Target, a DUF7660 domain-containing protein from Paenibacillaceae (possibly a single domain of it): MNIYEELAEVDGRDGFIEFVHRLTKDLEENGEEWANVTLKDYLLGIASWVEDGVHERDEQNGRMPGASVPRRADVEWERLAFLLFAAGRYE

Starting antibody Fv: VH: EVQLVQSGAEVKKPGASVKVSCKASGYGTTTHGIHWVRQAPGQGLEWIGGIQPPSGTTKYRRKFQGRVTMTADTSTSTVYMELSSLRSEDTAVYYCTRNSKRNGWRFVAYWGQGTLVTVSS VL: DVQVTQSPSSLSASVGDRVTITCRSSQSIPSGKGLAPLSWYLHKPGKAPQLLIYGASLRASGVPDRFSGSGSGTDFTLTISSLQPEDFATYYCLQQQGVTWTFGQGTKVEIK

A model of the two together, with the target as the first chain:
Amino acid sequence: MNIYEELAEVDGRDGFIEFVHRLTKDLEENGEEWANVTLKDYLLGIASWVEDGVHERDEQNGRMPGASVPRRADVEWERLAFLLFAAGRYE
Amino acid sequence: EVQLVQSGAEVKKPGASVKVSCKASGYGTTTHGIHWVRQAPGQGLEWIGGIQPPSGTTKYRRKFQGRVTMTADTSTSTVYMELSSLRSEDTAVYYCTRNSKRNGWRFVAYWGQGTLVTVSS
Amino acid sequence: DVQVTQSPSSLSASVGDRVTITCRSSQSIPSGKGLAPLSWYLHKPGKAPQLLIYGASLRASGVPDRFSGSGSGTDFTLTISSLQPEDFATYYCLQQQGVTWTFGQGTKVEIK
């Protein structure tokens, strides 16, 4: 199963943990396909991806101009920020 | 409304260098990668490379390695592409570009107006 | 390195014709959420390229429904169901894998 199919199947905490391990393996095996391989560039990639989501326009044919894309579930940004912060300090 | 505004047209002799600027406005002006694409007369679009402005990390198409240098000035939200040892085949319109995404799909969303660089004897 | 071969290199057509343009990638392009498998652009002299199709098959904002994209793996198609006068231009596909970008060589659509 390729990593894109594995991403689509991520479910729950255990699935997330398994996928993080899979990401590290993908970096080791397919690192030339990674745009952001330094920690700084990776964190900037997270920030820019999220920022583009805030400014996202038109999702699919037939959508009204300027309509925002409903999210399936809101991301708990405080918890995600804590996770990113802690990961740099946890050993 | 992200906008990319480039410096004006340039005429150069073979062997010279050219430096094209690209000033970004709107959101993400210092956080997003900027990429350069050119089109020579009668030819297709050709990716040159890109830069991540805050880190200075660059990637260049192999054909341009050694001749191209990309730099960024985050205080002015401007990136630069310098191409050295110019030849007549470097005559082209040069575009700066930036990606965006929609519903998880990435694509080239923003293009500068283009800068014509003419290399002639 | 990924190679992208676009065909035809040029074609002549009349207003109202159905036009089909293909791109073939040397490596299979995975499908799945969060990817940039293939996009299509329209380019006219003196203008910046214009996005038509992203995600292989999704129309960008403001793009008329006569434009459609399809394909997966190595083979992708842009179709214009009924060519209009403003559609005479050069069309490019683009694959963005990692930081490396590969354009097709372009298809010039000319008036017959």

The site was a largely helical, acidic surface. In the starting design, heavy-chain (HC) residues Y27, H32, R98 and K101 converged on target D52, with HC R98 forming a salt bridge. CDR-H2 lay against target K40, D41 and L44, and CDR-H3 reached target W49 and E56. The light chain (LC) rested on target Y4 and A35.

All structures and binding outcomes were predicted from computer models of the interface, and none was measured. Below, binder residues carry HC or LC, unprefixed residues belong to the target, and numbering is sequential along each chain. Each mutant was built on, and compared with, the best design at that point, termed the working design.

## Mutant 1: CDR-H3 and L3

The HC R102Y/G104D plus LC G98A variant showed poorer predicted binding and was set aside. HC R102 had rested against E56, HC G104 had grazed W49, and LC G98 had lain at the edge of E33 and A35. No reliable pose emerged, but removing a positive charge and adding a negative one plausibly suited this acidic surface badly.

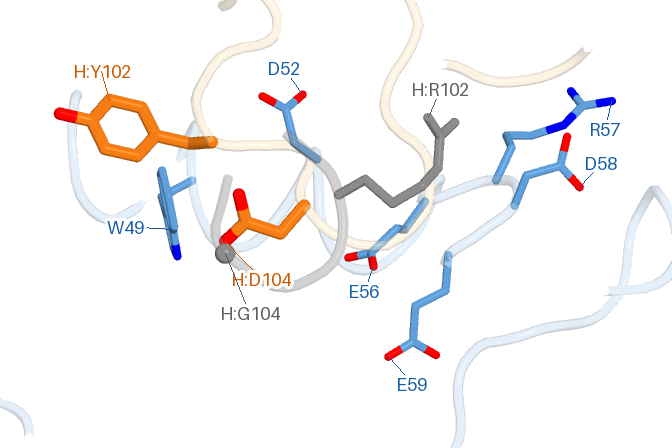
HC R102Y/G104D overlaid on the earlier pose near W49, D52, E56 and E59, with old side chains gray, new ones orange and target residues blue. The close-ups each come from a single predicted structure, whose polar contacts are dashed; some don't hold up in repeat predictions, and the text doesn't count them.

## Mutant 2: CDR-H3

HC R102L produced tighter predicted binding and entered the working design. Leucine lay against E56 as arginine had, but the pose shifted. New contacts joined HC W105 to Y4, LC P30 to N2 and LC K33 to A8. The HC G28 hydrogen bond to E51 was lost, as was packing of HC H32 against D52 and LC L35 against Y4. The gain may therefore have come from repositioning more than from leucine's own contact.

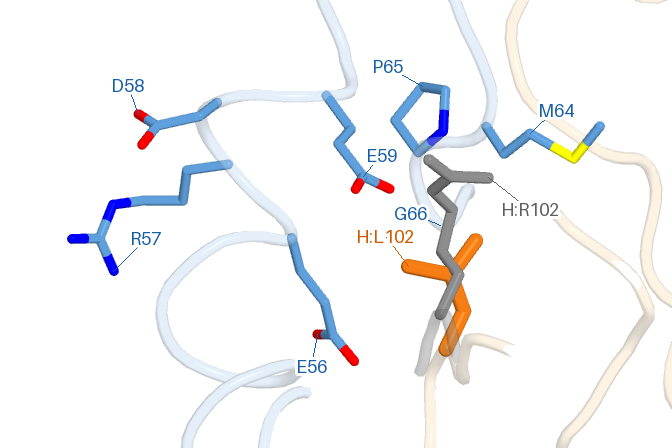
HC R102L beside target E56, E59 and M64.

## Mutant 3: CDR-H1 and H3

With HC Y27S/N103Y/G104V applied, binding was expected to weaken greatly, and the working design was retained. HC Y27 had contacted E51 and H55 and hydrogen-bonded to D52, whereas HC N103 and HC G104 had only brushed E56 and W49, respectively. The mutant could not be placed with confidence. Loss of the aromatic ring or crowding in CDR-H3 could have been responsible.

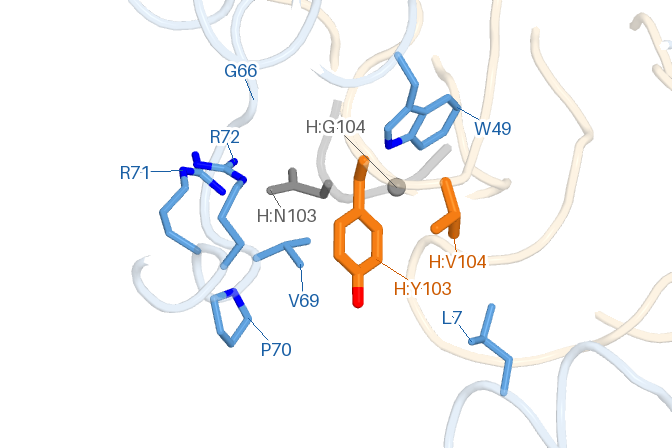
HC N103Y/G104V overlaid on the earlier pose near target L7, W49 and V69.

## Mutant 4: CDR-H1, H3 and L1

In the HC Y27H/Y110R plus LC S31G variant, modelled recognition of the target was far poorer, and it was dropped. The substitutions replaced the tyrosine bonded to D52, a second tyrosine without steady target contact, and a serine whose backbone bonded to N2. With no dependable pose, lost contacts could not be distinguished from altered loop shape.

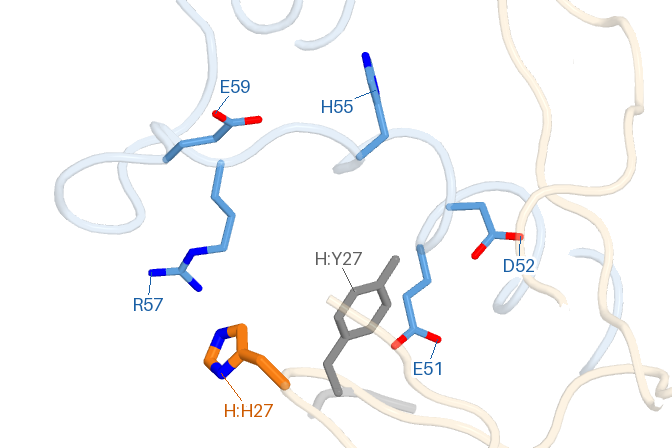
HC Y27H beside target E51, D52 and H55.

## Mutant 5: CDR-H3

HC N103Q reduced predicted target engagement and was not kept. The amide side chain grew by one methylene, exchanging a marginal contact with E56 for an equally marginal one with Q60. These contacts did not explain the decline.

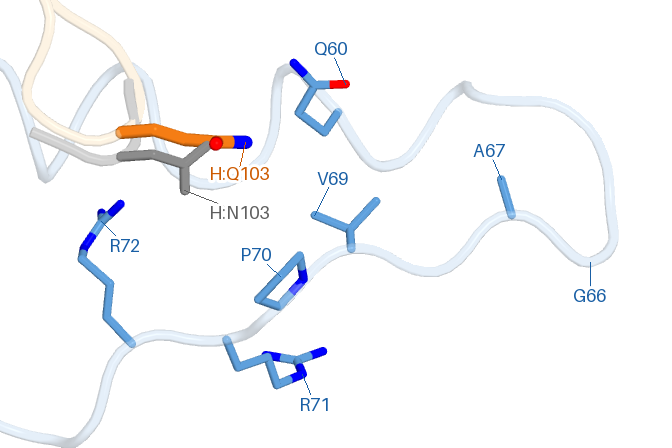
HC N103Q near target Q60, A67 and V69.

## Mutant 6: CDR-H2 and L3

The HC P54G plus LC Q97R variant showed better predicted binding, and both substitutions were carried forward. LC Q97 had only skimmed Y4 and E33, whereas arginine formed a salt bridge with E33. HC G54 traded proline's packing against L44 for a backbone hydrogen bond to K40. As the pose shifted, HC Q52 settled against L44 and HC K59 against A35, while LC V99 left E33. Charge pairing and a more flexible CDR-H2 were both plausible contributors, but neither was tested alone.

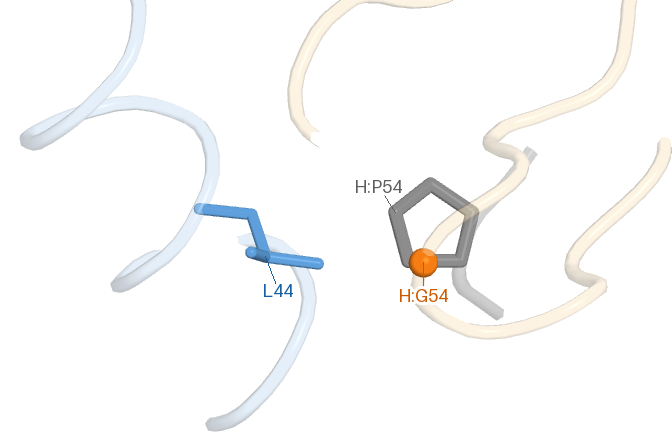
HC P54G beside target L44.

## Mutant 7: CDR-H1 and H3

HC G33Y/K101H/L102R produced tighter computed binding than the working design and replaced it. HC Y33 hydrogen-bonded to N36, where glycine had made no steady contact. HC H101 gave up lysine's salt bridge with E56, but stayed against W49 and D52 and bonded to the W49 backbone. HC R102, restored in place of the leucine lying on E56, now formed a salt bridge with E59.

Elsewhere, HC G28 regained its bond to E51 and HC T57 packed against D41, while HC Y27 lost its D52 bond and its packing with E51 and H55. The new polar contacts probably outweighed these losses, although credit belonged to the three substitutions as a group.

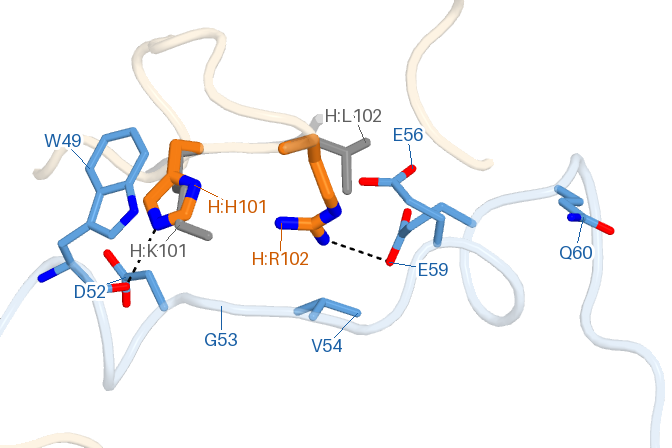
HC K101H/L102R with target W49, D52, E56 and E59.

## Mutant 8: CDR-H1, L1 and L3

When HC T30F and LC G32H/G98V were applied, binding was expected to persist almost unchanged, so the working design stood. LC H32 reached A8 and M64, and LC V98 met E32, where the glycines had made only glancing contacts. HC F30 found no steady partner, whereas threonine had grazed L44. The added packing may have been offset by loss of the HC G28 bond to E51 and of HC T57 packing against D41.

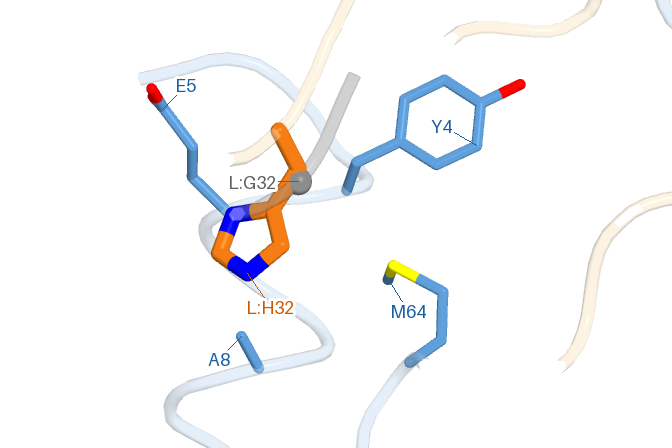
LC G32H near target Y4, E5, A8 and M64.

## Mutant 9: CDR-H3, L1 and L3

In the HC R98T plus LC G32A/R97Y variant, predicted recognition was far poorer, and it was discarded. Two salt bridges disappeared, from HC R98 to D52 and from LC R97 to E33. In the shifted pose, HC T98 had no steady partner, LC Y97 lay against Y4 and E33, and LC A32 against Y4 and E5. Neutral packing apparently could not replace the charge pairs, although their separate costs were unresolved.

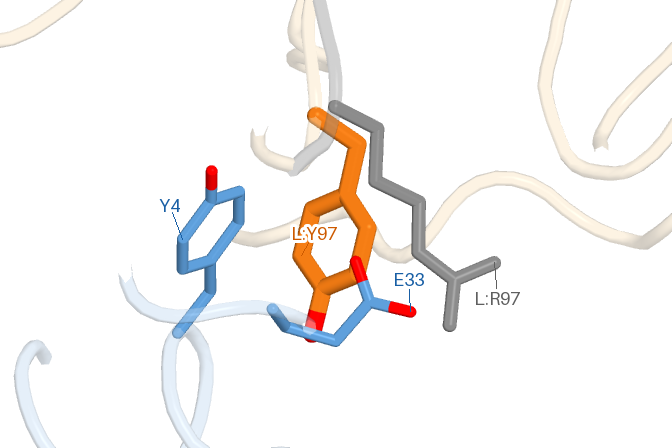
LC R97Y beside target Y4 and E33.

## Mutant 10: CDR-H2 and L3

HC G54L with LC R97K left modelled engagement comparable to that of the working design, which was retained. Lysine preserved the salt bridge with E33, suggesting that either basic residue could serve. HC L54 exchanged glycine's backbone bond to K40 for hydrophobic contact with L44. The HC R102 bridge to E59 also lapsed, without an evident net penalty.

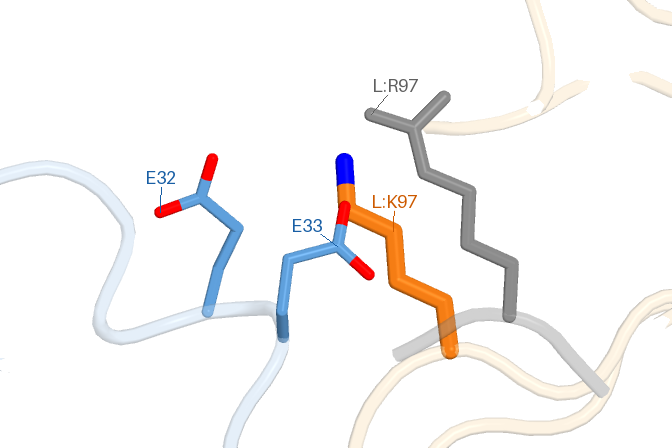
LC R97K beside target E32 and E33.

## Mutant 11: CDR-H2 and L3

The HC T57L plus LC R97K/G98L variant showed poorer predicted binding and was rejected. HC L57 still touched D41 but lacked the hydroxyl with which threonine could hydrogen-bond to it. LC L98 lay against E32 and E33, and this time LC K97 contacted E33 without a salt bridge, perhaps hindered by its bulkier neighbour. Losing two polar interactions with carboxylates was a likely cause.

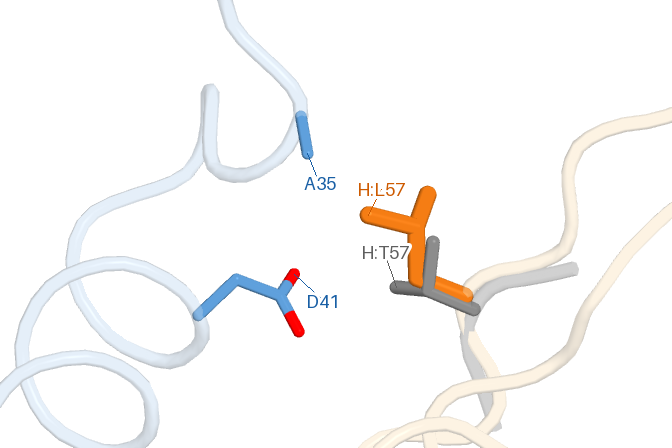
HC T57L near target A35 and D41.

## Mutant 12: CDR-H2

HC Q52D produced much looser predicted binding and was not adopted. Glutamine had lain against L44, and the mutant yielded no trustworthy pose. This single substitution put a shorter, charged side chain near hydrophobic L44 and acidic D41, so both desolvation and repulsion probably worked against it.

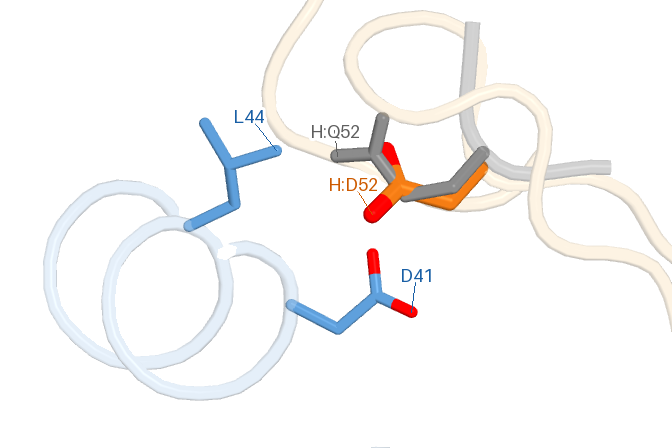
HC Q52D overlaid on the earlier pose beside target D41 and L44.

## Mutant 13: CDR-H1 and H3

With HC T31S/S100T, binding was expected to remain about the same, and the working design stayed. HC S31 lost threonine's packing against A47 and S48, while HC T100 turned a faint contact with D52 into a hydrogen bond. The two effects may have cancelled, or both may have been small.

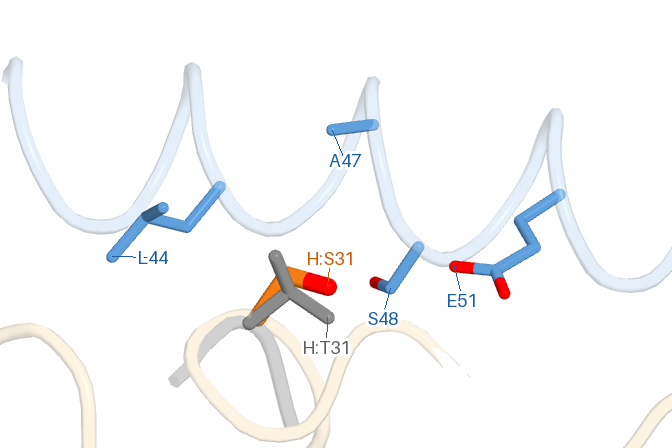
HC T31S with target L44, A47, S48 and E51.

## Mutant 14: CDR-H1 and H3

In the HC H32T/R102N/N103Y variant, computed recognition was poorer, and it was set aside. HC H32 had hydrogen-bonded to D52 and the S48 backbone, both of which threonine scarcely reached. HC N102 touched V54 instead of pairing with E59. HC Y103 exchanged a backbone bond to E56 for packing against H55, M64, A67 and V69. This broad aromatic contact seemed insufficient to repay the polar losses.

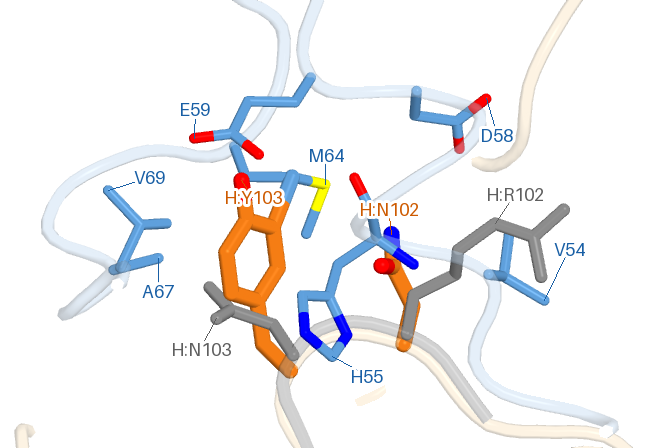
HC R102N/N103Y among target V54, H55, E59, M64, A67 and V69.

## Mutant 15: CDR-H2 and H3

HC S55P/R98L sharply reduced predicted engagement and was discarded. HC S55 had rested against K40 and hydrogen-bonded to D41, while HC R98 had paired with D52. No reliable pose was obtained, but neither proline nor leucine could offer a polar side chain to these aspartates, so two separate anchors were probably removed together.

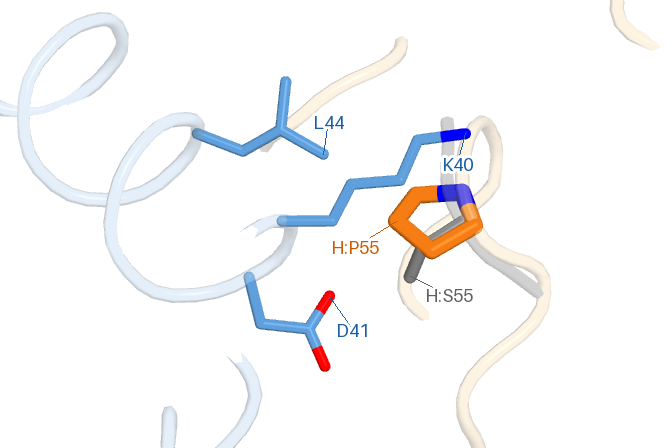
HC S55P overlaid on the earlier pose near target K40, D41 and L44.

## Mutant 16: CDR-L3

The LC V99G variant showed essentially unchanged predicted binding, and valine was kept. Removing the side chain reduced its packing against A35 to a passing touch, which suggested that this small hydrophobic contact contributed little.

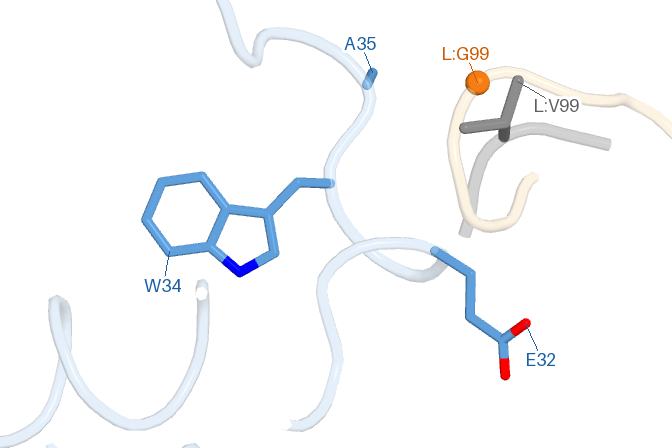
LC V99G near target E32, W34 and A35.

## Mutant 17: CDR-H2 and H3

HC S55N/S100L produced far looser modelled binding and was dropped. The serine bonded to D41 and the serine at the edge of D52 were both enlarged, and the complex could not be modelled confidently. Asparagine may have fitted poorly beside K40 and D41, or leucine may have crowded the polar groups around D52, where the smaller threonine had been accommodated.

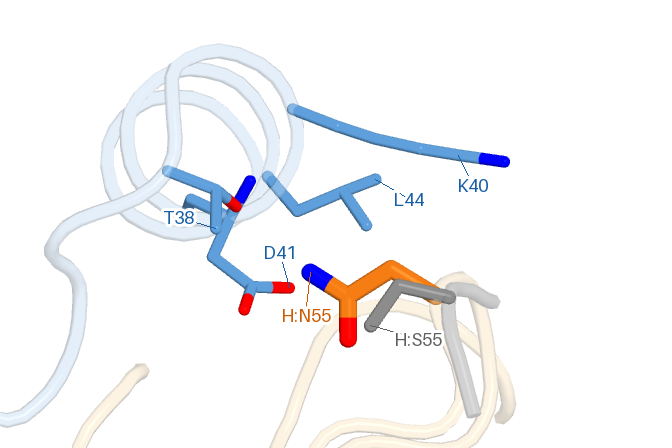
HC S55N overlaid on the earlier pose near target T38, K40, D41 and L44.

## Mutant 18: CDR-H1 and L2

When HC H32N and LC R59H were applied, binding was expected to hold roughly steady, and neither was adopted. HC N32 lost histidine's contacts with S48 and E51 but kept the hydrogen bond to D52, possibly the more important function of this position. Neither LC R59 nor LC H59 made steady contact with the target.

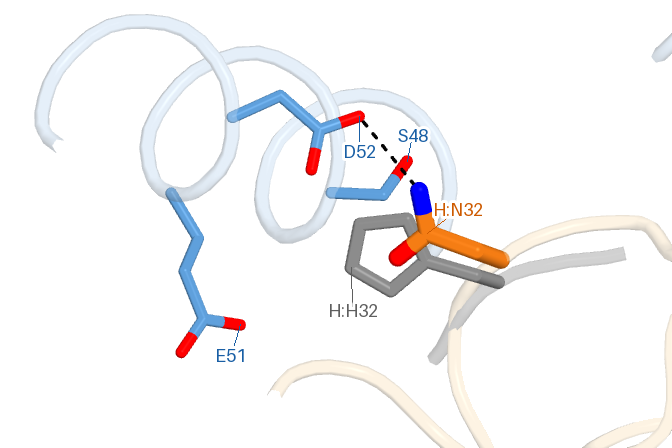
HC H32N beside target S48, E51 and D52.

## The resulting design

The best design was mutant 7: VH: EVQLVQSGAEVKKPGASVKVSCKASGYGTTTHYIHWVRQAPGQGLEWIGGIQPGSGTTKYRRKFQGRVTMTADTSTSTVYMELSSLRSEDTAVYYCTRNSHRNGWRFVAYWGQGTLVTVSS VL: DVQVTQSPSSLSASVGDRVTITCRSSQSIPSGKGLAPLSWYLHKPGKAPQLLIYGASLRASGVPDRFSGSGSGTDFTLTISSLQPEDFATYYCLQQRGVTWTFGQGTKVEIK

It carried HC G33Y/P54G/K101H and LC Q97R, with HC position 102 returned to its original arginine. Its interface was modelled with confidence, and its predicted binding was far better than that of the starting design.

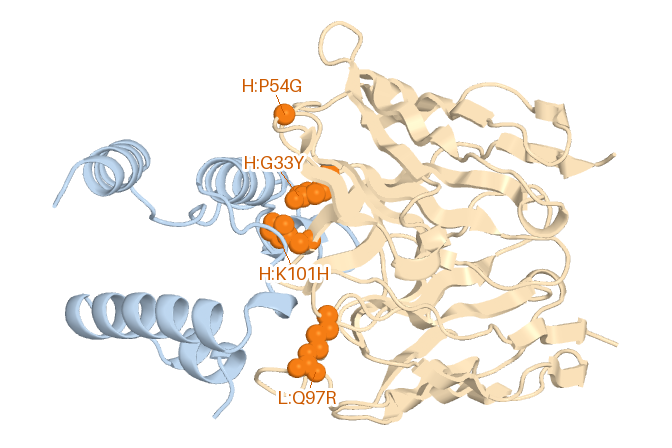
The whole final complex, with the target pale blue, the binder pale orange, and HC G33Y/P54G/K101H and LC Q97R as orange spheres.

## Preferences of the target

The predictions favored basic and hydrogen-bonding side chains placed against particular target carboxylates. HC R98 paired with D52 and LC R97 with E33, where lysine formed the bridge in only one of two settings. Around D52, the favored arrangement also included a hydrogen-bonding residue at HC 32, histidine or asparagine, and HC H101 against W49. At D41 it used the small hydroxyl residues HC S55 and HC T57, with neutral HC Q52 nearby on L44 and HC Y33 reaching N36. Most of these preferences were inferred from combined substitutions.

There was more latitude at HC 30, HC 31, HC 54 and LC 99, and either leucine or arginine served at HC 102, depending on context. HC Y27 contacts returned in several later mutants without a net gain, although both mutants that replaced this tyrosine fared far worse.

The predictions most directly disfavored aspartate at HC 52 and, less severely, glutamine at HC 103. They also disfavored every combination that replaced HC R98, HC S55, HC T57 or HC G104. Overall, they favored preserving the polar contacts with E33, D41 and D52 over exchanging them for extra hydrophobic packing.